# Editing a helical minibinder against a TetR/AcrR family regulator

The target was a TetR/AcrR family transcriptional regulator from Salinicoccus: MTKDKILASTLKHLSIYGYEGTTMKNIAKDCDIKAASIYYFFKNKDELVNDVLLKVLSNHFKAMTDEYFKHEDASLEVRLEAMLAKIAAHHRENRSETSVYLRLMESTNDDFKMEVEQYLEQYNHWLYDKLYADIKAEYREVDDTSAGDLLETFLLIGNGIFWGSIIYSDARMEKEIAHAKKLMNLALRAMLKEA

The starting design was a minibinder of 83 residues: NNEEDSKKIKKLLKIARKIAFEDFKKKGDKGSEEMKEMFERDFDVVERLFDRVLKNGEDLRELLSLVENLLNHVLFMMSRYLS

Predicted starting complex, target first:
């Protein structure tokens, strides 16, 4: 679809040139269309960039929810470890999306920053609801404080993988994922000893 | 060795806290205050996990890795706000 070609080209240009270096003219050239054709789909550059951002965020949400449900019948430990590994895999497979996310998350344009913040709030709310319920369901005698600590530990380890994947090589990230899984297991065992 | 790892963890946490709370000096900046609150929660989680791992006699190597990643996160956010 032409709209999808425009979005894909825009994502590529954003990842390379940033917001200011991305132009409708060069996107149209990439898509082998007239610039006027882009305005049929998008009112202006900011609407186009915002739709690219929404697609990037939607792809991240889908990757994490798909991984969660793929392991829905597995133990909590297996689900958490699979989700941690998926964070790194998603970034490795979608580096341009991650670049765009980071550039727009730190943007001086408050609208893009607000969009990222709203997504993070919704995503973390979804994670909290699903994982907290899973912890309580699988380990019924664990108190609310310990269950909350495990969830916050999972979120912190996941953030560590995400930021590590920006800093470290793919080879180093294999070690970081292994460390993250061991640490998640350690946190789970620590929670269970308190129960 | 856990004694060396424990000392490294304490040192790195002290460094990370100093950077996070001293280098975000833009007073009245809502984003800076929200970031400080986020890091404070992260530091609290790490400290509670540290105490639990020590209490249980577990190996601190993986926790040291987490603390290094937390420091990297703090430094990354600083580079974005200072540039």
């Amino acid at each position: 679809m032409t709209k999808d070609k425009i979005l894909a080209s825009t994502l590529k240009h954003l990842s390379i040139y940033g917001y200011e270096g991305t132009t409708m003219k060069n996107i149209a050239k990439d898509c082998d269309i007239k610039a006027a054709s882009i305005y049929y789909f998008f009112k202006n550059k900011d609407e186009l960039v915002n739709d690219v951002l929404l697609k990037v965020l939607s792809n991240h949400f889908k990757a994490m929810t798909d991984e969660y449900f793929k392991h829905e019948d597995a133990s909590l430990e297996v689900r958490l470890e699979a989700m941690l590994a998926k964070i790194a895999a998603h970034h490795r497979e979608n580096r341009s999306e991650t670049s765009v996310y980071l550039r727009l998350m730190e943007s001086t344009n408050d609208d893009f920053k607000m969009e990222v913040e709203q997504y993070l709030e919704q995503y973390n709310h979804w994670l909290y609801d699903k994982l907290y319920a899973d912890i309580k369901a699988e380990y019924r005698e664990v108190d609310d404080t310990s269950a909350g600590d495990l969830l916050e530990t999972f979120l912190l380890i996941g953030n560590g993988i995400f930021w590590g994947s920006i800093i470290y090589s793919d080879a180093r990230m294999e070690k970081e994922i292994a460390h993250a899984k061991k640490l998640m297991n350690l946190a789970l065992r620590a929670m269970l000893k308190e129960a | 060795n856990n004694e060396e790892d424990s000392k490294k963890i304490k040192k790195l946490l002290k460094i990370a806290r100093k950077i996070a709370f001293e280098d975000f000096k833009k007073k009245g900046d809502k984003g800076s205050e929200e970031m400080k609150e986020m890091f404070e929660r992260d530091f609290d989680v790490v400290e509670r996990l540290f105490d639990r791992v020590l209490k249980n006699g577990e190996d601190l190597r993986e926790l040291l890795s987490l603390v290094e990643n937390l420091l990297n996160h703090v430094l990354f956010m600083m580079s974005r706000y200072l540039s």

Every structure and binding outcome described here came from computational prediction, not from measurement.

The site was almost entirely helical. Its middle was a hydrophobic patch formed by target Leu156, Ile157, Leu183, Leu186 and Ala187, flanked by acidic Asp149 and Glu152 and by basic Lys182 and Arg189. Farther along lay the target's aromatic Trp163 and Tyr168. The binder laid its second and third helices across this surface, with the loop between them near Arg189.

Each variant was made from the best design so far, called the parent. All the target residues discussed have numbers above 100, and lower numbers belong to the binder.

## The leucine patch and its borders

The first variant combined p.Glu62Trp with p.Leu63Met, and computed binding stayed about level. On helix 3, Trp62 lay against target His179, Lys182 and Leu183, just as the glutamate had, while Met63 only grazed Leu183 and Leu186. Elsewhere, binder Arg48 lost its salt bridge to Glu152, and Asn69 its hydrogen bond to Glu176. The large ring had found no new partner, and the parent was kept.

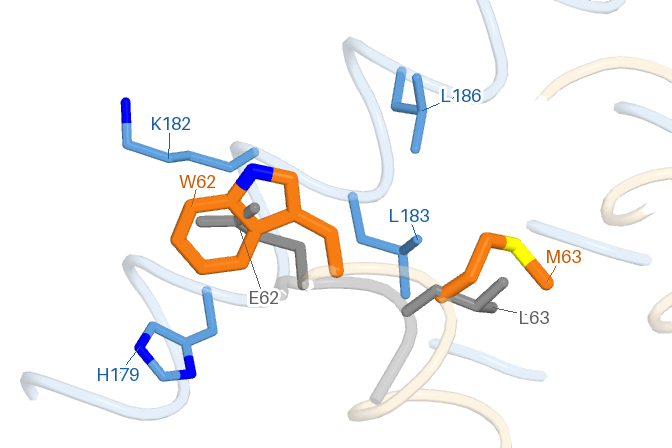
The p.Glu62Trp and p.Leu63Met edits, with old side chains in gray, new ones in orange, and target His179, Lys182, Leu183 and Leu186 in blue. Dashes in these pictures mark polar contacts in a single prediction; the text goes by what most predictions agree on, which may be fewer bonds.

The pair p.Arg48Gly and p.Leu66Met was predicted to bind more weakly. In the parent, Arg48 on helix 2 formed salt bridges with target Asp149 and Glu152, and Leu66 on helix 3 sat among Leu156, Ile157 and Leu183. The variant could not be placed reliably on the target. Glycine removes the charge and tends to loosen a helix, while methionine is more flexible than leucine, so either edit could have been responsible.

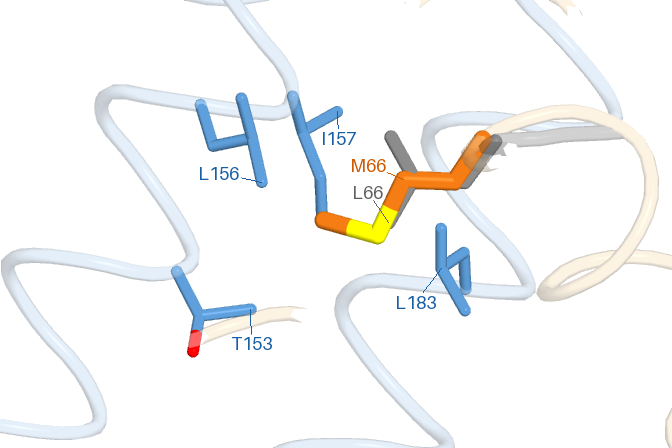
The p.Leu66Met edit beside target Thr153, Leu156, Ile157 and Leu183.

With p.Asn56Glu and p.Glu58Trp, the modelled interaction got weaker. Asn56, near the end of helix 2, had only brushed target Ala190 and Lys193, but Glu58 in the loop had rested on Leu186 and paired with Arg189. No dependable arrangement emerged for the variant. Losing that salt bridge was a plausible cost, which a new acid two residues away apparently did not repay.

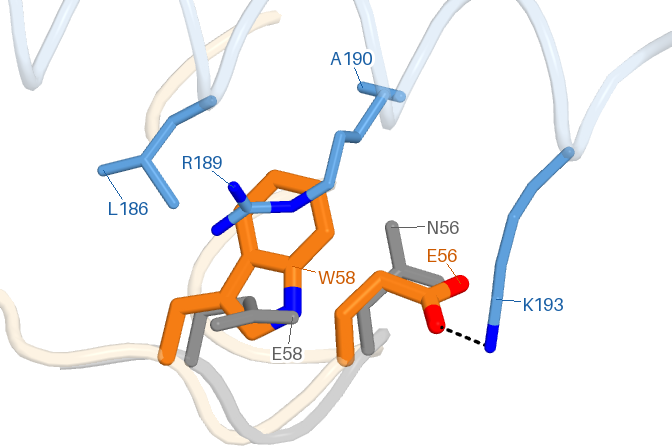
The p.Asn56Glu and p.Glu58Trp edits with target Leu186, Arg189, Ala190 and Lys193.

Next came p.Asn56His with p.Glu62Lys, which the calculation disfavored. The binder's position became uncertain, leaving only the parent's contacts as a guide. Asn56 was peripheral there, whereas Glu62 lay against target His179, Lys182 and Leu183. A lysine beside Lys182 may have been repelled, though the histidine could not be cleared of blame.

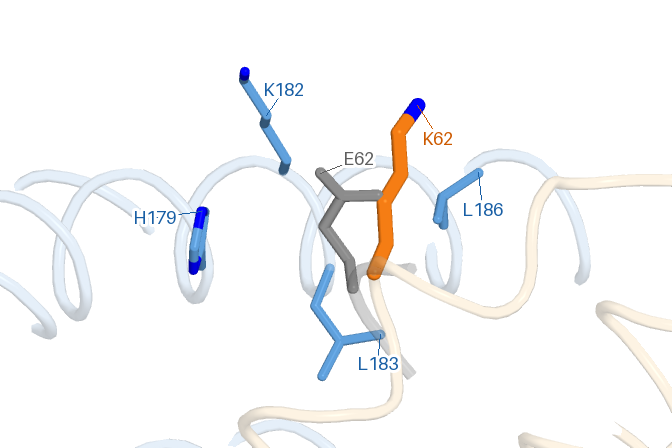
The p.Glu62Lys edit near target His179, Lys182, Leu183 and Leu186.

On its own, p.Glu62Leu left computed binding essentially unchanged and was not carried forward. Leucine kept the glutamate's packing partners and also reached target Leu186. Among other small rearrangements, the links from binder Arg48 to Glu152 and from Asn69 to Glu176 disappeared again. Position 62 thus seemed not to require a negative charge, perhaps because much of its job was packing.

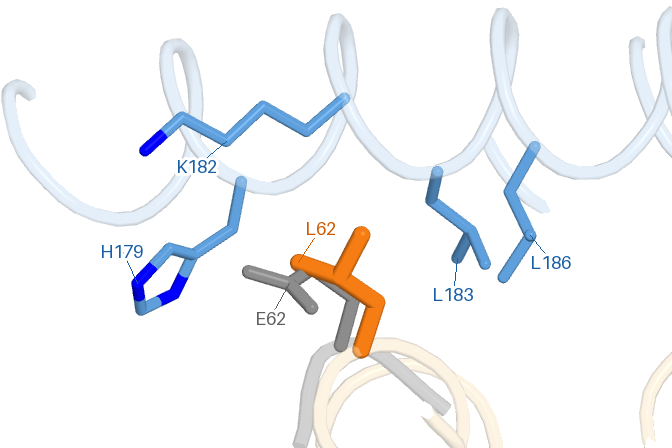
The p.Glu62Leu edit against target His179, Lys182, Leu183 and Leu186.

The single edit p.Leu63Thr sent computed binding down. Leu63 had made only glancing contact with target Leu183, yet the variant had no convincing placement, so the interface contacts did not explain the result. Threonine is more polar and less suited to a helix, and it may have disturbed the binder's own packing.

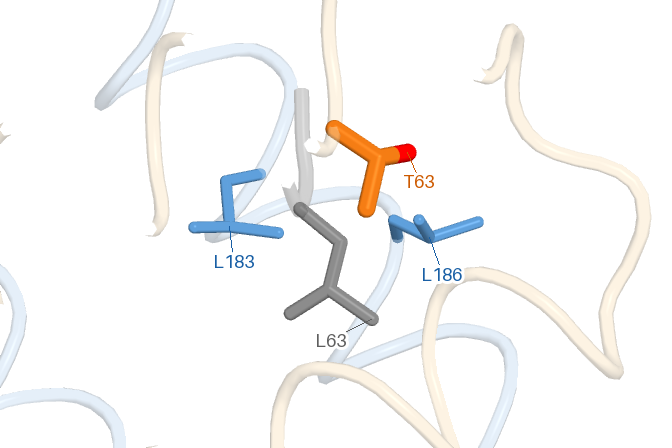
The p.Leu63Thr variant laid onto the parent's pose, with target Leu183 and Leu186.

The variant carrying p.Val45Ile was predicted to bind about as tightly as the parent, which stayed in place. From helix 2, both valine and isoleucine leaned on target Glu152 and Thr153. The extra carbon reached nothing new.

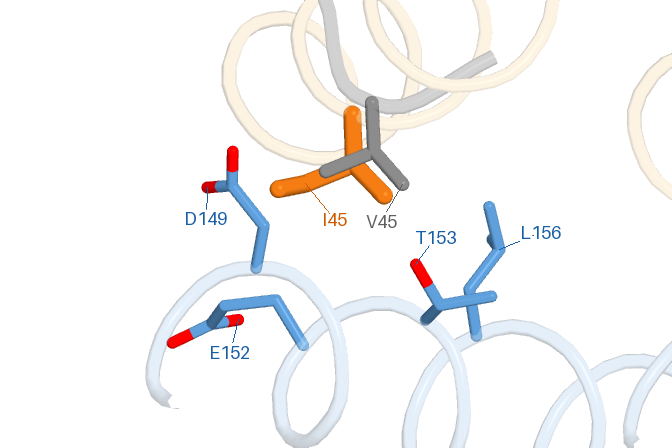
The p.Val45Ile edit facing target Asp149, Glu152, Thr153 and Leu156.

A helical turn away, p.Asp42Ala weakened the modelled interaction. Asp42 had lain against target Leu156, and the alanine variant gave no trustworthy complex. Alanine might look the more natural neighbor for a leucine, but the aspartate's greater reach or its polar tip presumably mattered here.

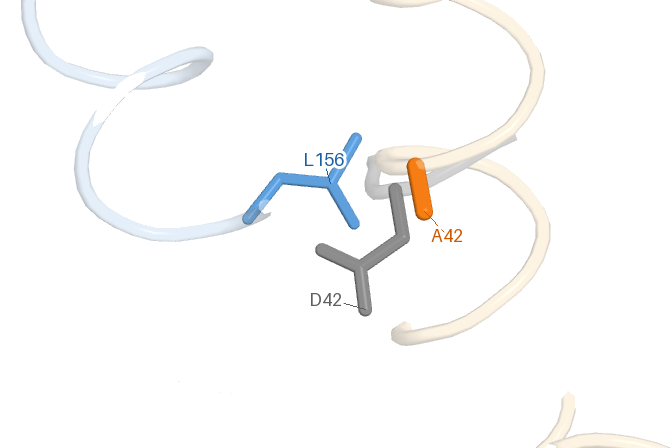
The p.Asp42Ala edit next to target Leu156.

Combining p.Leu49Arg with p.Glu62Lys lowered computed binding. Leu49 on helix 2 had covered target Ala187, so arginine would have brought a long, charged side chain into the hydrophobic patch. Lys62 would again have neighbored target Lys182. The binding geometry was unresolved, and although both variants containing Lys62 fared poorly, neither tested it alone.

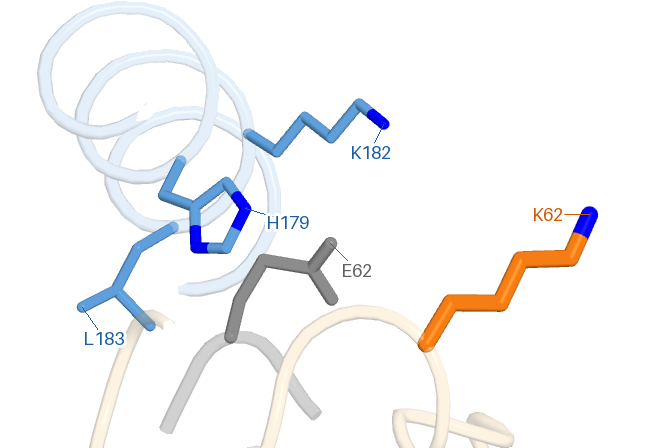
The p.Glu62Lys edit, with the variant laid onto the parent's pose beside target His179, Lys182 and Leu183.

## Around the aromatic end of the site

With p.Asn72Glu, the binder was predicted to bind far more tightly, and this variant became the parent. Asn72 on helix 3 had hydrogen-bonded to target Tyr168. Glutamate kept that bond, settled against the tyrosine and formed a salt bridge with Arg172. Nearby, binder Asn69 gained a hydrogen bond to Arg172, and Phe76 came to rest on Ile167. The added length and negative charge probably let one side chain serve both the tyrosine and the arginine.

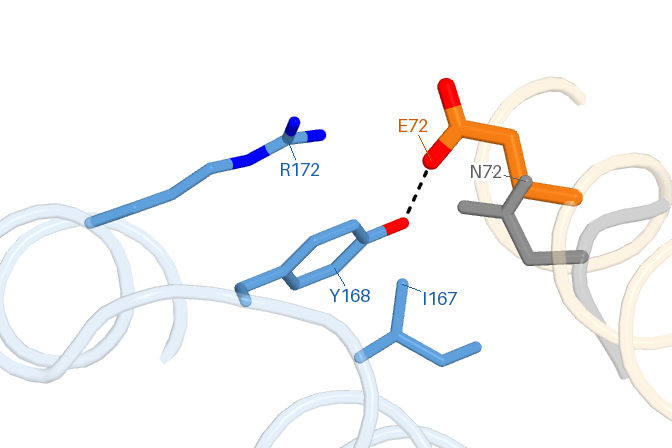
The p.Asn72Glu edit with target Ile167, Tyr168 and Arg172.

Adding p.Glu34Asp and p.Leu63Asn made the modelled interaction much weaker. Glu34 on helix 2 had sat near the like-charged target Glu117, whereas the shorter aspartate had no consistent partner. Asn63 only skimmed Leu186. The whole binder shifted: Arg52 moved its packing from Asp149 to Ala190, Glu58 came off Leu186, and Glu62 traded a hydrogen bond to His179 for a salt bridge with Lys182. Given the earlier threonine result, a polar residue at position 63 was the likelier culprit, but the edits were not separated.

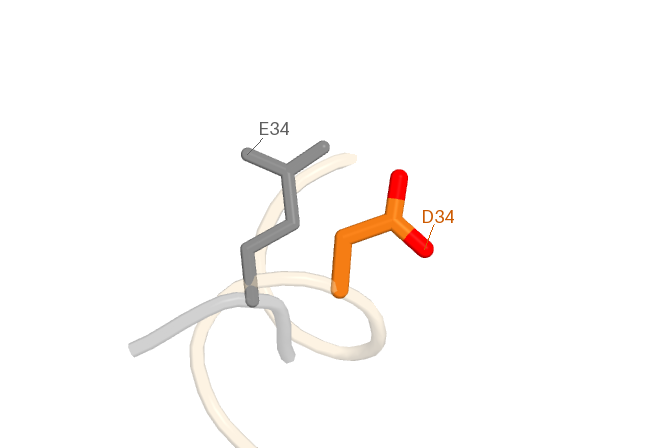
The p.Glu34Asp edit, with the old binder laid onto the new pose and no target residue close enough to draw.

Computed binding went up with p.Tyr81Phe, which joined Glu72 in the parent. Near the end of helix 3, the tyrosine had scarcely reached target Lys113, while phenylalanine packed against Glu106. Without a hydroxyl needing water or a hydrogen-bond partner, the ring may have been freer to lie on the target's surface.

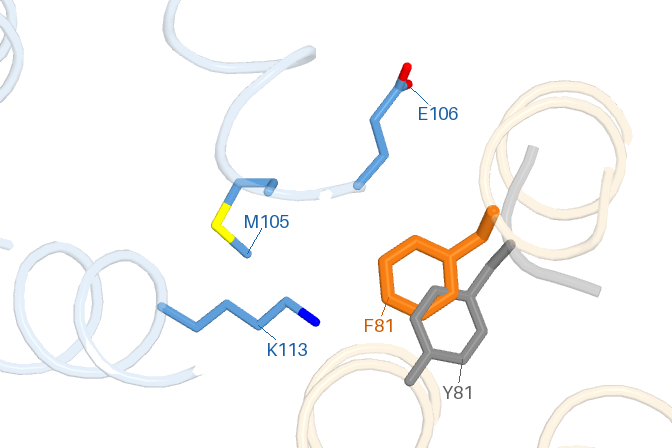
The p.Tyr81Phe edit near target Met105, Glu106 and Lys113.

## The charged flanks and the central surface

The charge reversal p.Glu58Arg was strongly disfavored by the calculation. In this parent, the loop glutamate formed salt bridges with target Arg189 and Lys193. Arginine still touched Leu186 and even lay against Arg189, but it replaced those attractions with neighboring positive charges. Packing also changed around binder Arg52, His73 and Phe76. The simplest reading, consistent with the earlier Trp58 variant, was that this basic flank called for an acid.

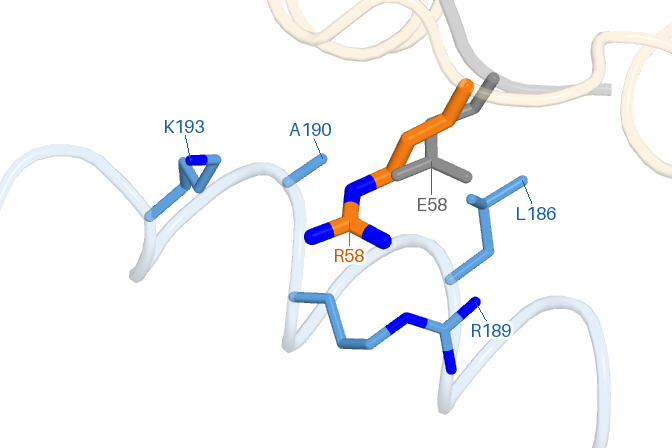
The p.Glu58Arg edit beside target Leu186, Arg189, Ala190 and Lys193.

When p.Val45Ile was tried again on the current parent, it was predicted to bind more weakly. Val45 now contacted target Glu152, Thr153 and Leu156. Isoleucine lost Thr153, although binder Arg52 picked up a hydrogen bond to Ser146. Since the same edit had been neutral before, the fit may have become snugger, leaving less room for extra bulk.

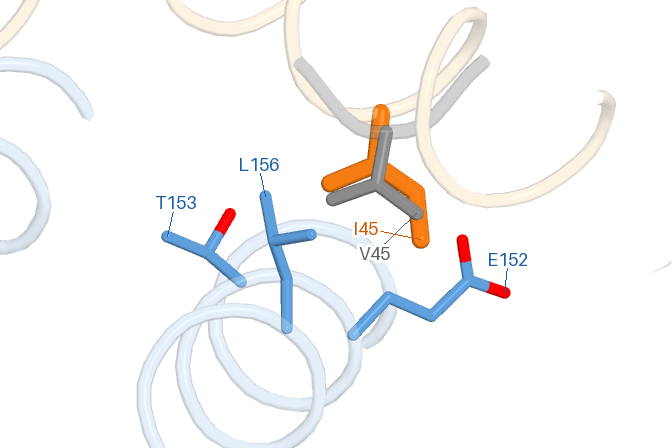
The p.Val45Ile edit against target Glu152, Thr153 and Leu156.

Together, p.Asp42Ile and p.His73Tyr drove computed binding sharply down. Asp42 had still rested on target Leu156, while His73 on helix 3 had fitted against Gly160, Trp163 and Ile167 and hydrogen-bonded to Tyr168. The variant's placement was too uncertain to interpret. Tyrosine may have been too large for the space over Gly160, but removing Asp42 had already proved costly once, so both edits were suspect.

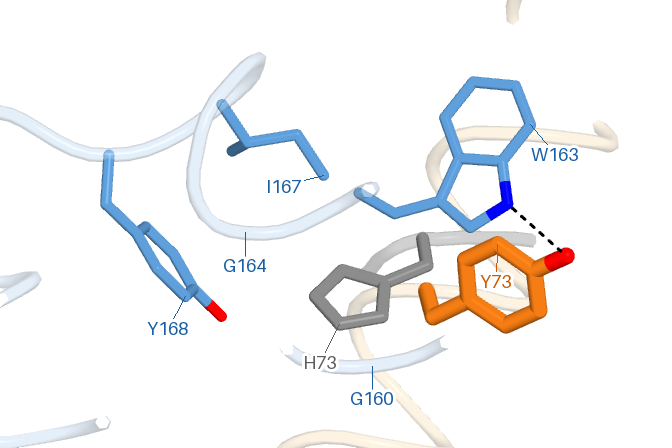
The p.His73Tyr edit among target Gly160, Trp163, Gly164, Ile167 and Tyr168.

## The margins of the interface

The pair p.Glu34Tyr and p.Val53Leu strengthened the modelled interaction, and both edits were carried forward. Tyr34 removed the acid near target Glu117 and packed against that residue and Leu120. Toward the other end of helix 2, Leu53 kept valine's contact with Leu186. Binder Leu49 gained Leu183, and Asn56 exchanged a hydrogen bond to the backbone of Ala190 for packing on that residue and a bond to Glu194, while Arg52 lost its packing on Asp149. Relief of repulsion and fuller hydrophobic contact were both plausible, and neither edit could take sole credit.

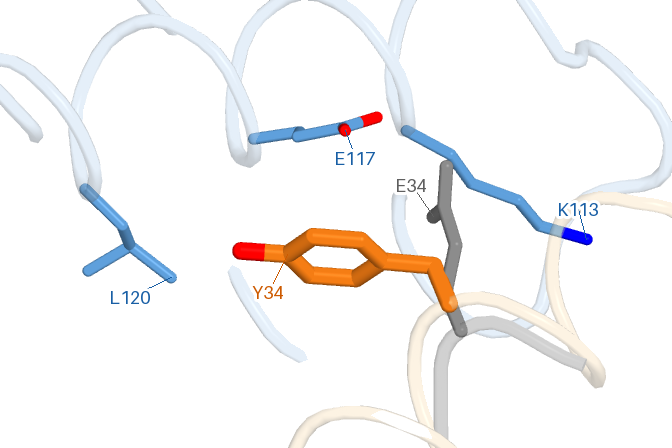
The p.Glu34Tyr edit with target Lys113, Glu117 and Leu120.

The calculation was indifferent to p.Ser65Lys, so serine stayed. On helix 3, Ser65 had hardly met target Glu176, and the longer lysine lay against His179. It formed no salt bridge with the glutamate, and the added packing apparently counted for little.

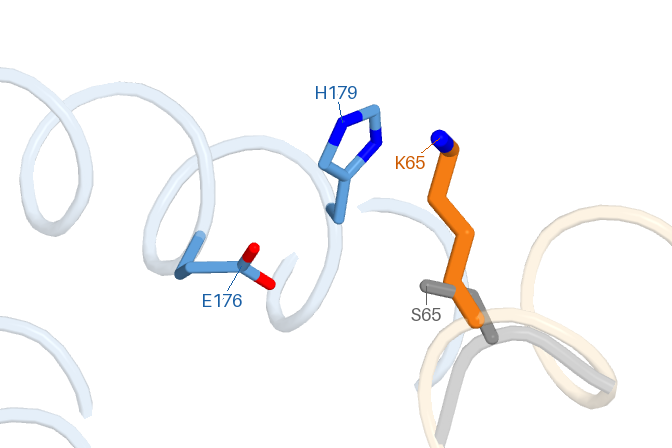
The p.Ser65Lys edit near target Glu176 and His179.

With p.Asp29Glu, computed binding held steady and the parent was retained. This loop aspartate had only just reached target Lys113, and glutamate made no lasting contact, as might be expected of a side chain mostly in solvent. Binder Arg52 regained its packing on Asp149 without evident benefit.

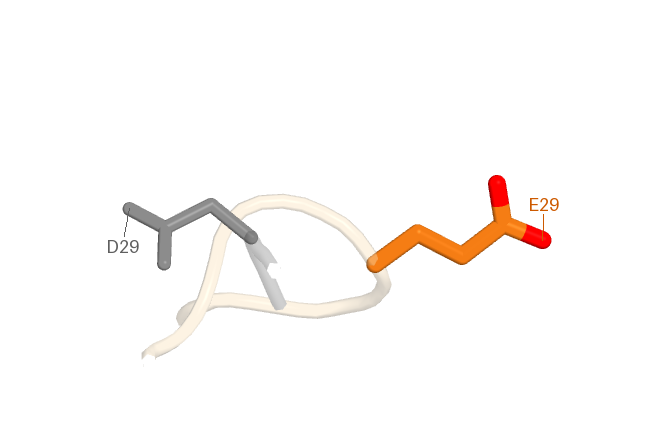
The p.Asp29Glu edit, with the old binder laid onto the new pose and no target residue near enough to show.

## The interface as a whole

The best design carried p.Glu34Tyr, p.Val53Leu, p.Asn72Glu and p.Tyr81Phe. It was predicted to bind far more tightly than the starting design, with a confidently modelled interface.

Its sequence was: NNEEDSKKIKKLLKIARKIAFEDFKKKGDKGSEYMKEMFERDFDVVERLFDRLLKNGEDLRELLSLVENLLEHVLFMMSRFLS

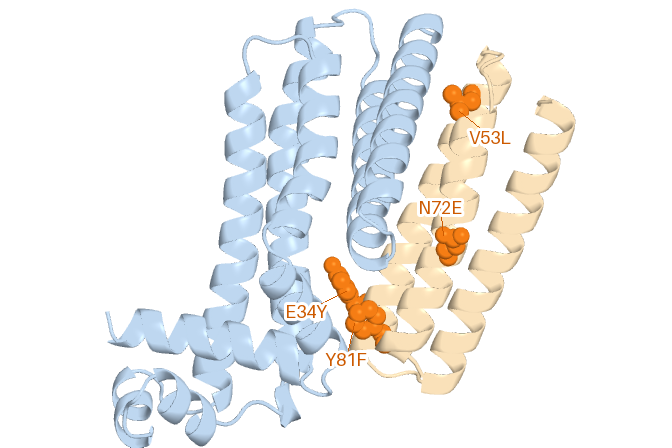
The final complex, with the target in pale blue, the binder in pale orange, and side chains that differ from the start as orange spheres.

The predictions favored a hydrophobic center with matched charges around it. Binder Val45, Val46, Leu49, Leu53, Leu63 and Leu66 covered the target's leucine patch, while Met35, His73, Phe76 and Met77 covered the surface around Trp163 and Ile167. The clearest preferences were for glutamate at position 72, facing target Tyr168 and Arg172, and at position 58, facing Arg189 and Lys193. Binder Arg48 and Arg52 answered the acidic Asp149, Glu152 and Glu194, though neither was tested alone. Asp42, which in the final model also hydrogen-bonded to target Asn159, appeared worth keeping. At the margins, the calculation preferred phenylalanine at 81, against target Met105 and Glu106, and tyrosine at 34 in combination with leucine at 53.

The predictions argued against a positive charge at 58, a small polar residue at 63, shortening Asp42, and extra bulk at 45 once Glu72 and Phe81 were present. Gly48, Arg49, Lys62, Met66 and Tyr73 were among the residues seen only in disfavored pairs, so the case against each was less certain. Leucine at 62, lysine at 65 and glutamate at 29 were tolerated, but brought no gain in computed binding.